# Editing a nanobody against a TetR-like C-terminal domain

The surface that this nanobody covered was mostly helical, a patch of aromatic and aliphatic side chains bordered by lysine, arginine and asparagine. It belonged to the target, a TetR-like C-terminal domain-containing protein from Mammaliicoccus lentus. All structures and binding outcomes here came from computation, and none was measured.

Target sequence: MEIFSNEVIKKVIIHISENIEFYHAILNLDRTSKIEERITDMILSNINYLIGENNTVYGVPDDYYLRYVSGALMSMVKYWVHDENRVSIEELVQYIVTISTRGPLSILKQLIDSKK

Starting nanobody: QVQLVESGGGSVQAGGSLRLSCAASGSKYPFSAMGWYRQAPGKQRELVAAITVKRDTYYADFVKGRFTISRDNAKNTVYLQMNSLKPEDTAVYYCKALDLYDIDYGDFGSYWGQGTQVTVSS

A model of the two together, with the target as the first chain:
Amino acid sequence: MEIFSNEVIKKVIIHISENIEFYHAILNLDRTSKIEERITDMILSNINYLIGENNTVYGVPDDYYLRYVSGALMSMVKYWVHDENRVSIEELVQYIVTISTRGPLSILKQLIDSKK
Amino acid sequence: QVQLVESGGGSVQAGGSLRLSCAASGSKYPFSAMGWYRQAPGKQRELVAAITVKRDTYYADFVKGRFTISRDNAKNTVYLQMNSLKPEDTAVYYCKALDLYDIDYGDFGSYWGQGTQVTVSS
């Protein structure tokens, strides 16, 4: 199972989309709600299963790794929920996958290099 | 089997009050969030208010402080106190609940009640 399985991410986003007004009301850009914690816990559980008995991922302690990954995902989802011009589910999933697989700093470096 | 049953609807004159209740059955745990929608004839269903299991509350702009949402986690029940009612509040009011307890591949639960009529006479 991939860390950011397109199928798992897509199912979560589809559910959120189907209940968009409700999530718009209860997901807050400024603070964490109990609903957000439940979604985050599911993501962490799946990633923990893949990590297994390891305490680090490429030298990063698993607690720091898990918080980075889940925080970034939830931030993107919360922004999408409140965006008046929400991109499609497929586009959002592709953005998450692109950043997650290539790395945010590597993508930025590509932009900077293309300007030279 | 989860069921949501609304009660407390009815007819009232403008300026009056009603208290809606929505009792949930078939769930062992308090729902992660509950709320109220309304739908007037020929109009889109719209969110009125929502409340989380931790009792954070959210209201639509048109509520303007007239309605108060609350919940009893032990009874898995959500309430909507509706004061200063206006004819434009006339609608069928629907209870909604989110169950994220067994969240995995597609097991997210959302449930609707069958609705209760609120009629406000001028």
């Amino acid at each position: 199972m991939e860390i950011f399985s397109n199928e798992v991410i897509k199912k979560v986003i589809i559910h959120i989309s189907e209940n968009i007004e409700f999530y718009h009301a209860i997901l807050n850009l400024d603070r964490t709600s109990k609903i957000e914690e439940r979604i985050t816990d599911m993501i962490l559980s799946n990633i923990n299963y893949l990590i297994g008995e390891n305490n680090t991922v490429y030298g990063v302690p698993d607690d720091y790794y898990l918080r980075y990954v889940s925080g970034a995902l939830m931030s993107m989802v919360k922004y999408w929920v409140h965006d008046e011009n929400r991109v499609s589910i497929e586009e959002l999933v592709q953005y998450i996958v692109t950043i997650s697989t290539r790395g945010p700093l590597s993508i930025l470096k590509q932009l900077i290099d293309s300007k030279k | 089997q989860v069921q949501l049953v609304e009660s407390g609807g009815g007819s009232v004159q403008a300026g009056g009050s009603l208290r809606l209740s929505c009792a949930a059955s078939g769930s062992k745990y308090p729902f992660s969030a509950m709320g109220w929608y309304r739908q007037a004839p020929g109009k889109q269903r719209e969110l009125v208010a929502a409340i989380t299991v931790k009792r954070d509350t959210y209201y639509a702009d048109f509520v303007k402080g007239r309605f108060t949402i609350s919940r009893d986690n032990a009874k898995n029940t959500v309430y909507l106190q509706m004061n200063s009612l206006k004819p434009e509040d006339t609608a069928v009011y629907y209870c909604k609940a989110l169950d994220l307890y067994d969240i995995d591949y597609g097991d997210f639960g959302s449930y609707w009640g069958q609705g209760t009529q609120v009629t406000v006479s001028s």

Numbering is sequential along each chain, without an antibody scheme. At the start, the binder's A33, Y37, A50, K96 and L98 gathered around target F22, and K96 also hydrogen-bonded to target N19. Binder S32 and L100 met target I35, while CDR2 reached target A25, I26 and K34. Each step made two edits to the binder and was compared with the current lead, initially this starting design.

Step 1. With A33M and Y58I, the nanobody was predicted to bind more weakly, and both edits were dropped. A33 had sat against target F22, and Y58, in CDR2, had covered target A25 and I26. The variant could not be placed reliably. Methionine may have crowded F22, or the branched isoleucine may have fitted poorly where the tyrosine lay.

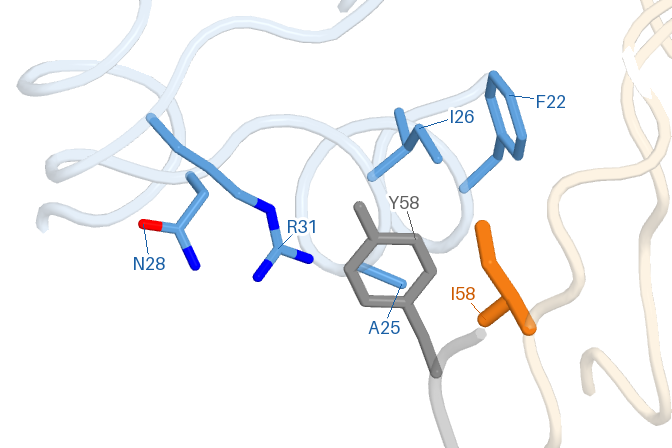
Y58I near target F22, A25 and I26, with the old side chain in gray, the new one in orange and target residues in blue. In every panel, a dashed line is a polar contact in that particular model; the text follows the consensus of the predictions, so the two can differ.

Step 2. D102Q and F108W, both in CDR3, left predicted binding about the same and were not kept. Neither residue at 102 held a lasting contact with the target. Tryptophan preserved the phenylalanine's contacts with target V12, H15 and M42 and also reached I39, but binder S32 lost touch with target I35. The larger ring apparently fitted without bringing a net benefit.

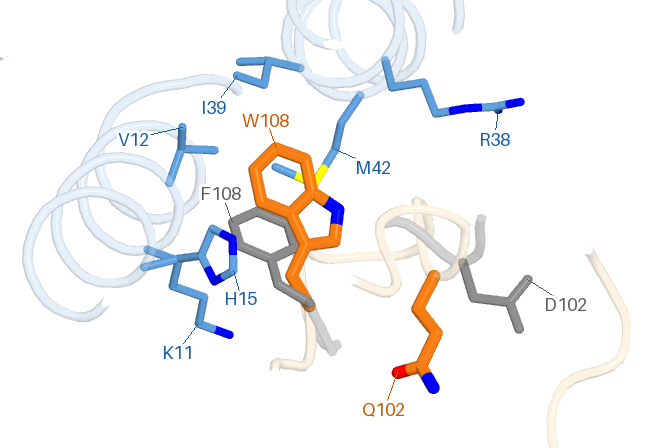
F108W and D102Q, shown with target V12, H15, I39 and M42.

Step 3. Y101W with S110R gave a poorer predicted binder, so the lead stood. These CDR3 positions were peripheral, with Y101 just brushing target R38 and S110 grazing target N19. No dependable binding mode emerged. Both replacements added bulk, but such faint original contacts did not explain the loss.

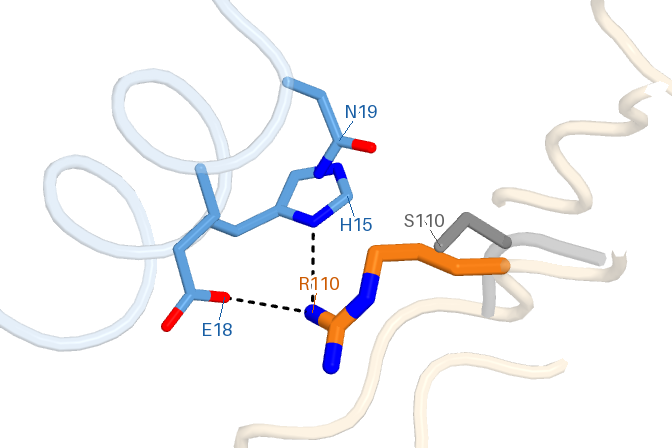
S110R beside target H15, E18 and N19.

Step 4. The variant carrying A50R and Y101A was predicted to bind more weakly and was set aside. A50, in CDR2, had rested directly against target F22, whereas Y101 only skimmed target R38. The variant's placement was uncertain. A long, charged arginine in a snug nonpolar spot seemed the likelier problem, although the missing tyrosine may have contributed.

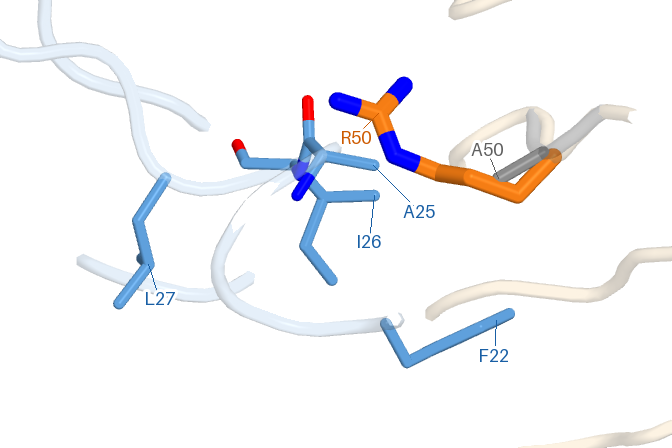
A50R, overlaid on the earlier design's pose, with target F22, A25 and I26.

Step 5. S32D and L98I produced a better predicted binder, which became the current lead. In CDR1, the aspartate kept the serine's contact with target I35 and added a salt bridge to R38, a natural pairing of opposite charges. In CDR3, leucine had touched target F22 and Y23, while isoleucine lay against H15, N19 and F22. Binder F108 also gained contact with target K11. The salt bridge was an attractive explanation, but the improvement belonged to the pair.

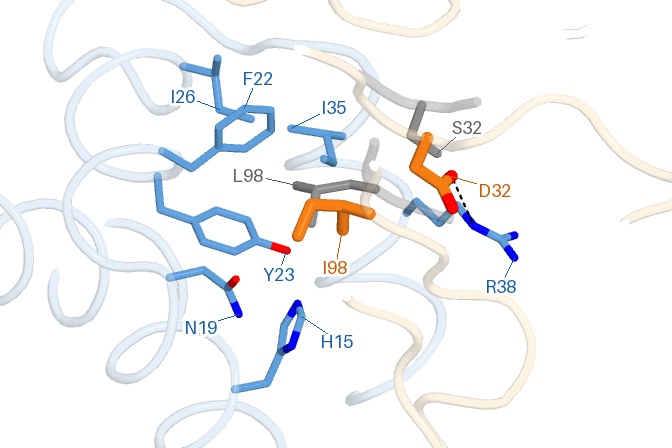
L98I and S32D among target H15, N19, F22, I35 and R38.

Step 6. After A50T and Y58E, the design was predicted to bind about as tightly as the lead, and neither edit was adopted. Threonine stayed against target F22 and extended to I26. Glutamate retained the tyrosine's contact with target A25 and formed a salt bridge with R31. Meanwhile, binder L100 lost target H15 and M42, which may have offset those gains.

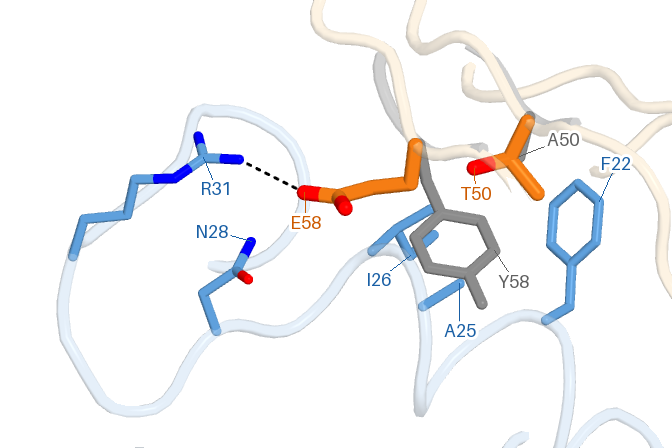
A50T and Y58E with target F22, A25, I26 and R31.

Step 7. L100Q and G109F made a poorer predicted binder and went no further. L100, in CDR3, had nestled among target H15, I35 and M42, its backbone hydrogen-bonded to R38. G109 had scarcely reached H15. The model found no convincing arrangement for the variant. A polar amide probably suited the leucine's greasy surroundings badly, though a large ring in place of glycine could also have disturbed the loop.

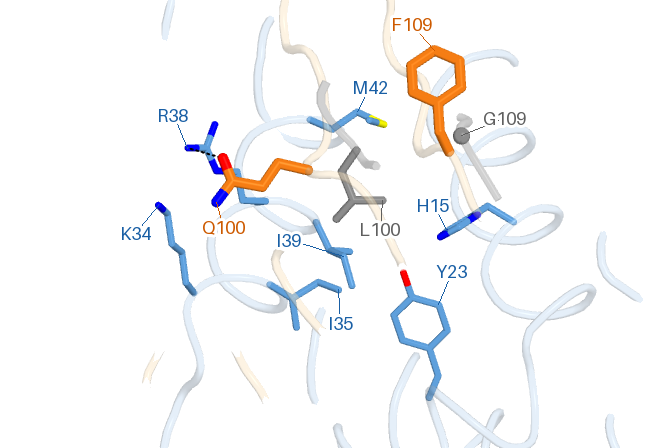
L100Q and G109F near target H15, I35, R38 and M42.

Step 8. The combination of I98T and Y101M was predicted to bind much more weakly and was discarded. I98 had filled the space beside target H15, N19 and F22, while Y101 made only glancing contact with target R38 and M42. With no trustworthy complex to inspect, I could only suspect that the smaller, more polar threonine covered this central patch poorly. Y101 had also changed in two earlier losses, however, so it might have mattered to the loop itself.

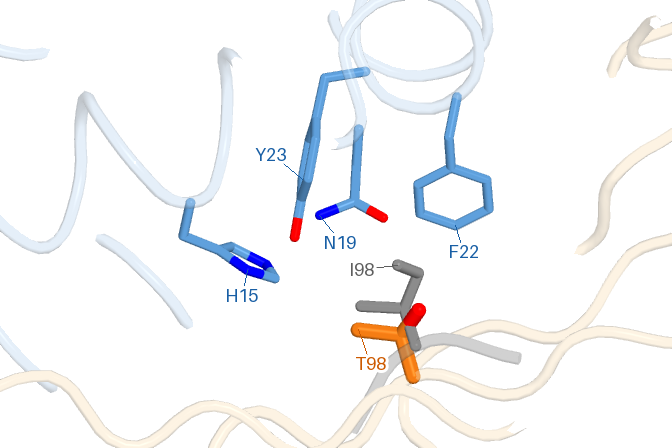
I98T facing target H15, N19, F22 and Y23.

Step 9. A33V with F108Y was neither a better nor a poorer predicted binder, and the lead was retained. Valine added target I26 and I35 to the alanine's contact with F22. Tyrosine kept target H15 but gave up K11 and V12. Elsewhere, framework residues Y37 and L47 reached target E21 and binder I103 met H15, while L100 lost its backbone hydrogen bond to R38. The interface seemed to have traded contacts evenly.

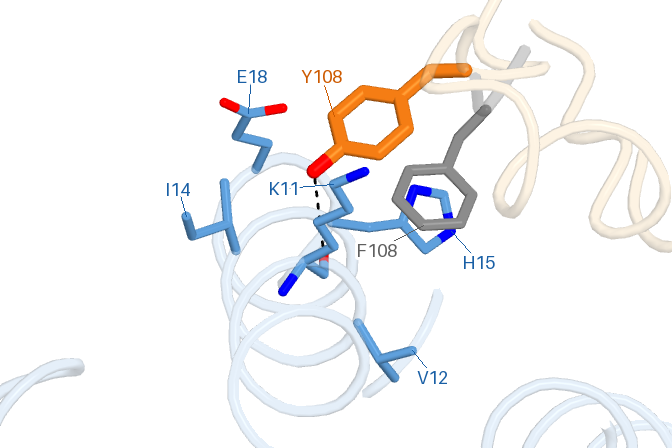
F108Y alongside target K11, V12 and H15.

Step 10. I98R and I103F yielded a much poorer predicted binder, and neither was carried forward. I98 had lain against target H15, N19 and F22, and I103, further along CDR3, against target V12 and M42. The variant's position on the target was unresolved. Arginine would have brought charge and length into the middle of the interface, and phenylalanine may have been too broad for the space at 103.

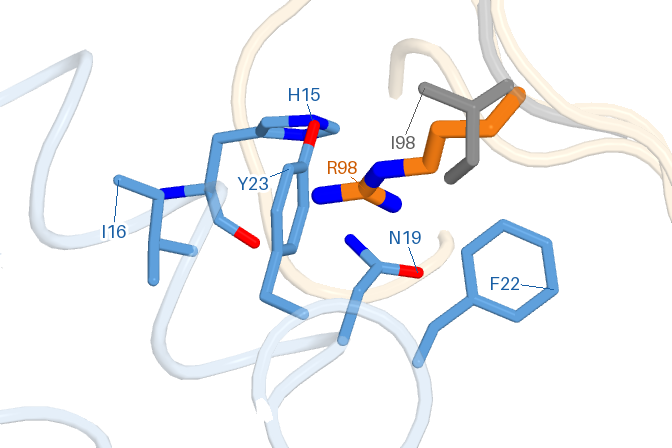
I98R, superimposed on the earlier design's pose, with target H15, N19, F22 and Y23.

Step 11. Y58I and L100S together were predicted to bind more weakly, leaving the lead unchanged. Y58 had touched target A25, and L100 had spanned target H15, I35 and M42. No reliable pose was obtained. Serine could in principle keep the backbone hydrogen bond to R38, but could hardly replace the leucine's nonpolar surface. Since Y58I had also featured in step 1, either edit remained suspect.

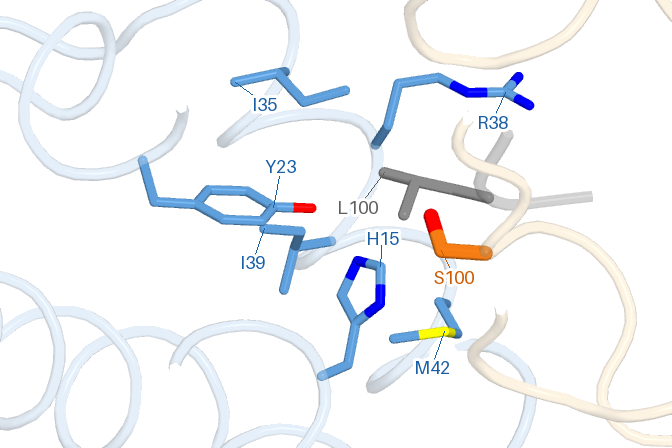
L100S amid target H15, I35, R38 and M42.

Step 12. A poorer predicted binder came from D32G and Y105N, and both were dropped. Glycine removed the side chain that had touched target I35 and paired with R38. Y105, in CDR3, had only brushed target K11. The variant did not dock convincingly, and the lost charge pair was the more obvious explanation.

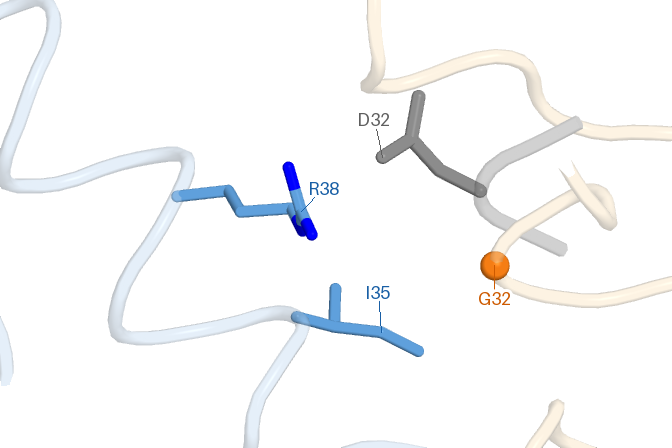
D32G opposite target I35 and R38.

Step 13. With G35S and I98V, the nanobody was predicted to bind more weakly than the lead, which stayed in place. Binder G35, in CDR1, lay at the very limit of contact with target F22, while I98 met target H15, N19 and F22. The new complex was poorly defined. Valine, one carbon shorter, may have left a gap, or serine may have intruded where glycine left room.

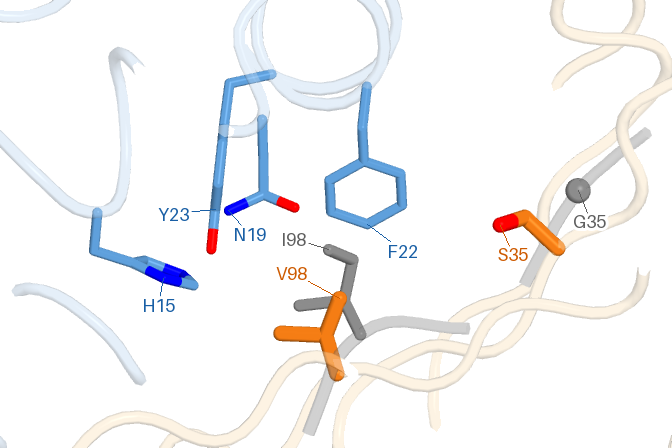
I98V and G35S around target H15, N19 and F22.

Step 14. Y105N and G109N made no appreciable difference to predicted binding and were not retained. Like the residues they replaced, N105 just grazed target K11 and N109 just grazed H15, though binder L100 lost its contact with target M42. Both edge positions thus seemed to tolerate asparagine, which pointed to D32G as the likelier cause of the loss in step 12.

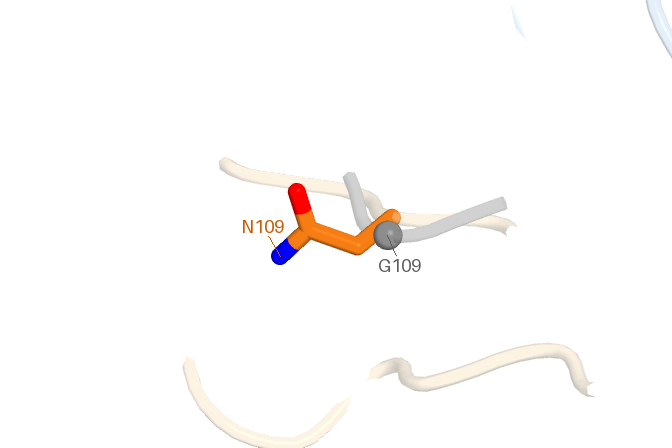
G109N, with no target residue near enough to be drawn.

Step 15. The CDR1 edits D32Q and M34I gave a poorer predicted binder and were set aside. D32 had contacted target I35 and R38, whereas M34 hardly touched target F22. The model could not settle on a placement. Glutamine can form hydrogen bonds but lacks the charge for a salt bridge with R38. Isoleucine at 34 may also have altered the nanobody's own packing.

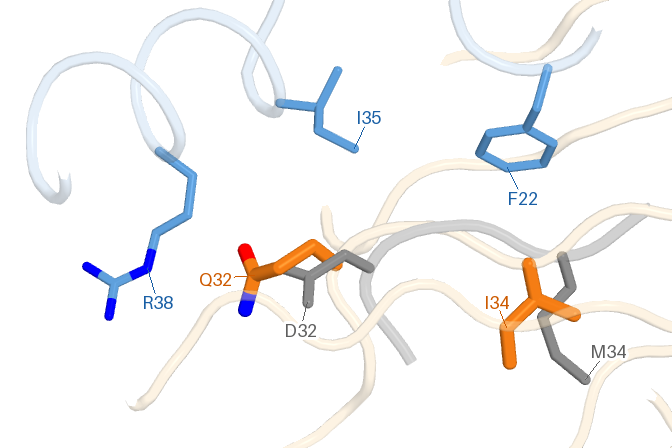
D32Q and M34I with target F22, I35 and R38.

Step 16. D32M paired with G109V was predicted to bind much more weakly, so the lead held. No credible binding geometry was found. Methionine might have suited the aspartate's nonpolar neighbour, target I35, but offered no countercharge to R38. G109 had been marginal to target H15, yet a branched valine there could have strained CDR3 in a way that asparagine did not.

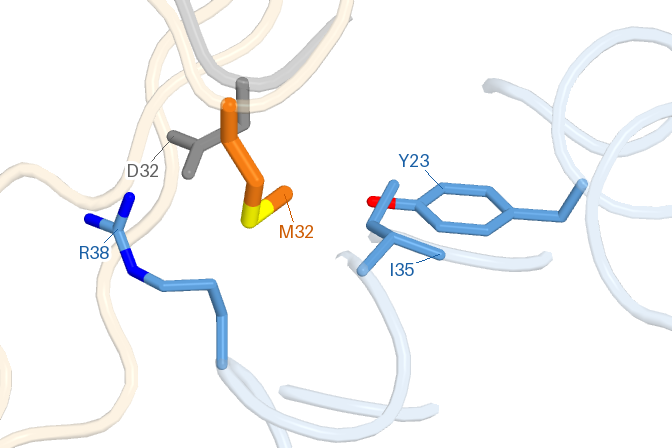
D32M near target Y23, I35 and R38.

Step 17. D32T and I98L resulted in a poorer predicted binder, and neither was kept. Threonine removed the charge facing target R38, while leucine restored the starting residue where I98 had met target H15, N19 and F22. The variant's orientation remained unclear. Chemically this came close to undoing step 5, so it supported that pair without separating its members.

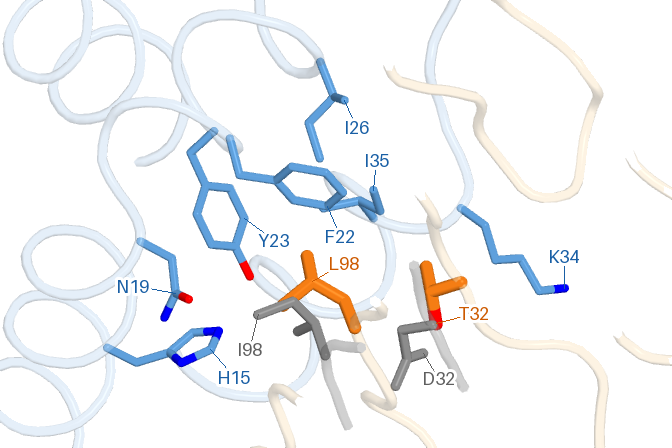
I98L and D32T with target H15, N19, F22 and I35.

Step 18. With K54D and I103L, the design was predicted to bind much more tightly, and it became the current lead. In CDR2, K54 had lain against target K34, placing like charges close together. Aspartate kept that contact and hydrogen-bonded to the K34 backbone. At 103, isoleucine had touched target V12 and M42, whereas leucine met H15 and M42 and made a hydrogen bond from its backbone to K11. Relief of repulsion and a better-seated CDR3 were both plausible, and their shares could not be separated.

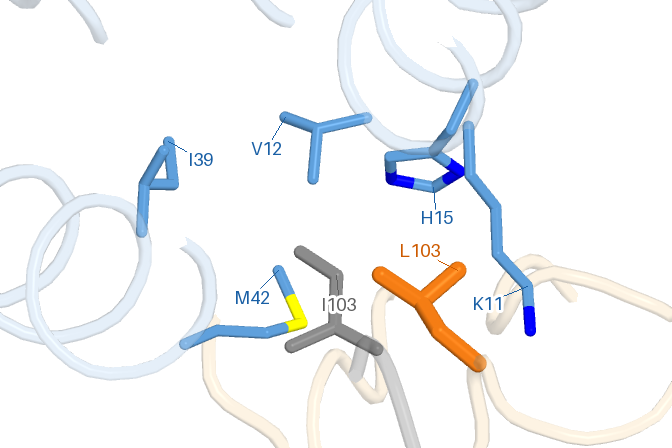
I103L among target K11, V12, H15 and M42.

Step 19. F108Q and S110A gave a better predicted binder, which took over as the current lead. F108 had leaned on target K11 and H15, but glutamine only skimmed H15. Alanine, like the serine before it, lightly touched target H15 and N19, and binder L100 lost its contact with H15. The contacts did not explain the gain, though they suggested that a ring at 108 was dispensable in this design.

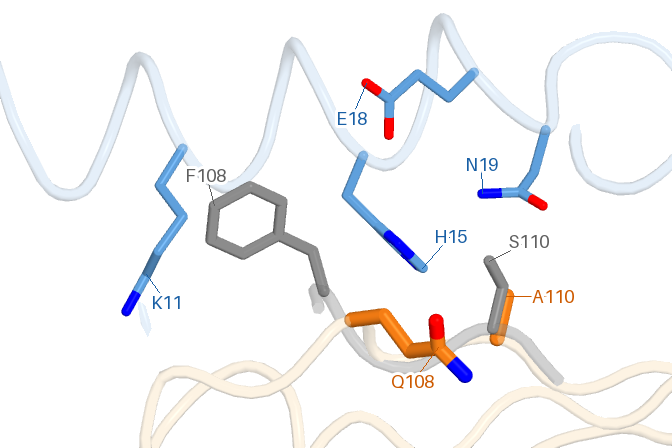
F108Q and S110A beside target K11, H15, E18 and N19.

The design from step 19 was the best overall. It carried S32D, K54D, L98I, I103L, F108Q and S110A, had a confidently modelled interface, and was predicted to bind much more tightly than the starting nanobody.

Final sequence: QVQLVESGGGSVQAGGSLRLSCAASGSKYPFDAMGWYRQAPGKQRELVAAITVDRDTYYADFVKGRFTISRDNAKNTVYLQMNSLKPEDTAVYYCKAIDLYDLDYGDQGAYWGQGTQVTVSS

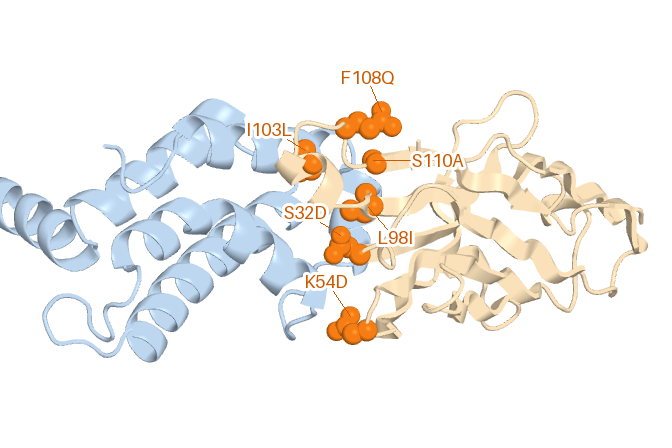
The whole final complex, with the target in pale blue, the binder in pale orange and side chains that differ from the start as orange spheres.

For this target, the predictions favored a close nonpolar fit around its F22, supplied by binder A33, Y37, L47, A50 and I98, with K96 hydrogen-bonding to target N19. Positions 33 and 50 appeared to need small side chains, since valine and threonine, respectively, were tolerated, while variants with methionine or arginine fared worse. Medium-sized aliphatic residues were favored in CDR3: isoleucine at 98, leucine at 100 against target I35, R38 and M42, and leucine at 103 against target K11, H15 and M42.

Along the basic rim, the predictions favored aspartates, with binder D32 paired with target R38, D54 against K34, and the unedited D56 bonding to N28 and R31. Extra contacts alone brought no predicted benefit, as the variants with W108, V33 or E58 showed. The changes to avoid, all inferred from paired edits, were removing the charge at 32, shrinking or adding polarity at 98 or 100, and placing bulky residues at 103, 109 or 110. Replacing Y101, or putting isoleucine at 58, also appeared only in poorer predicted binders.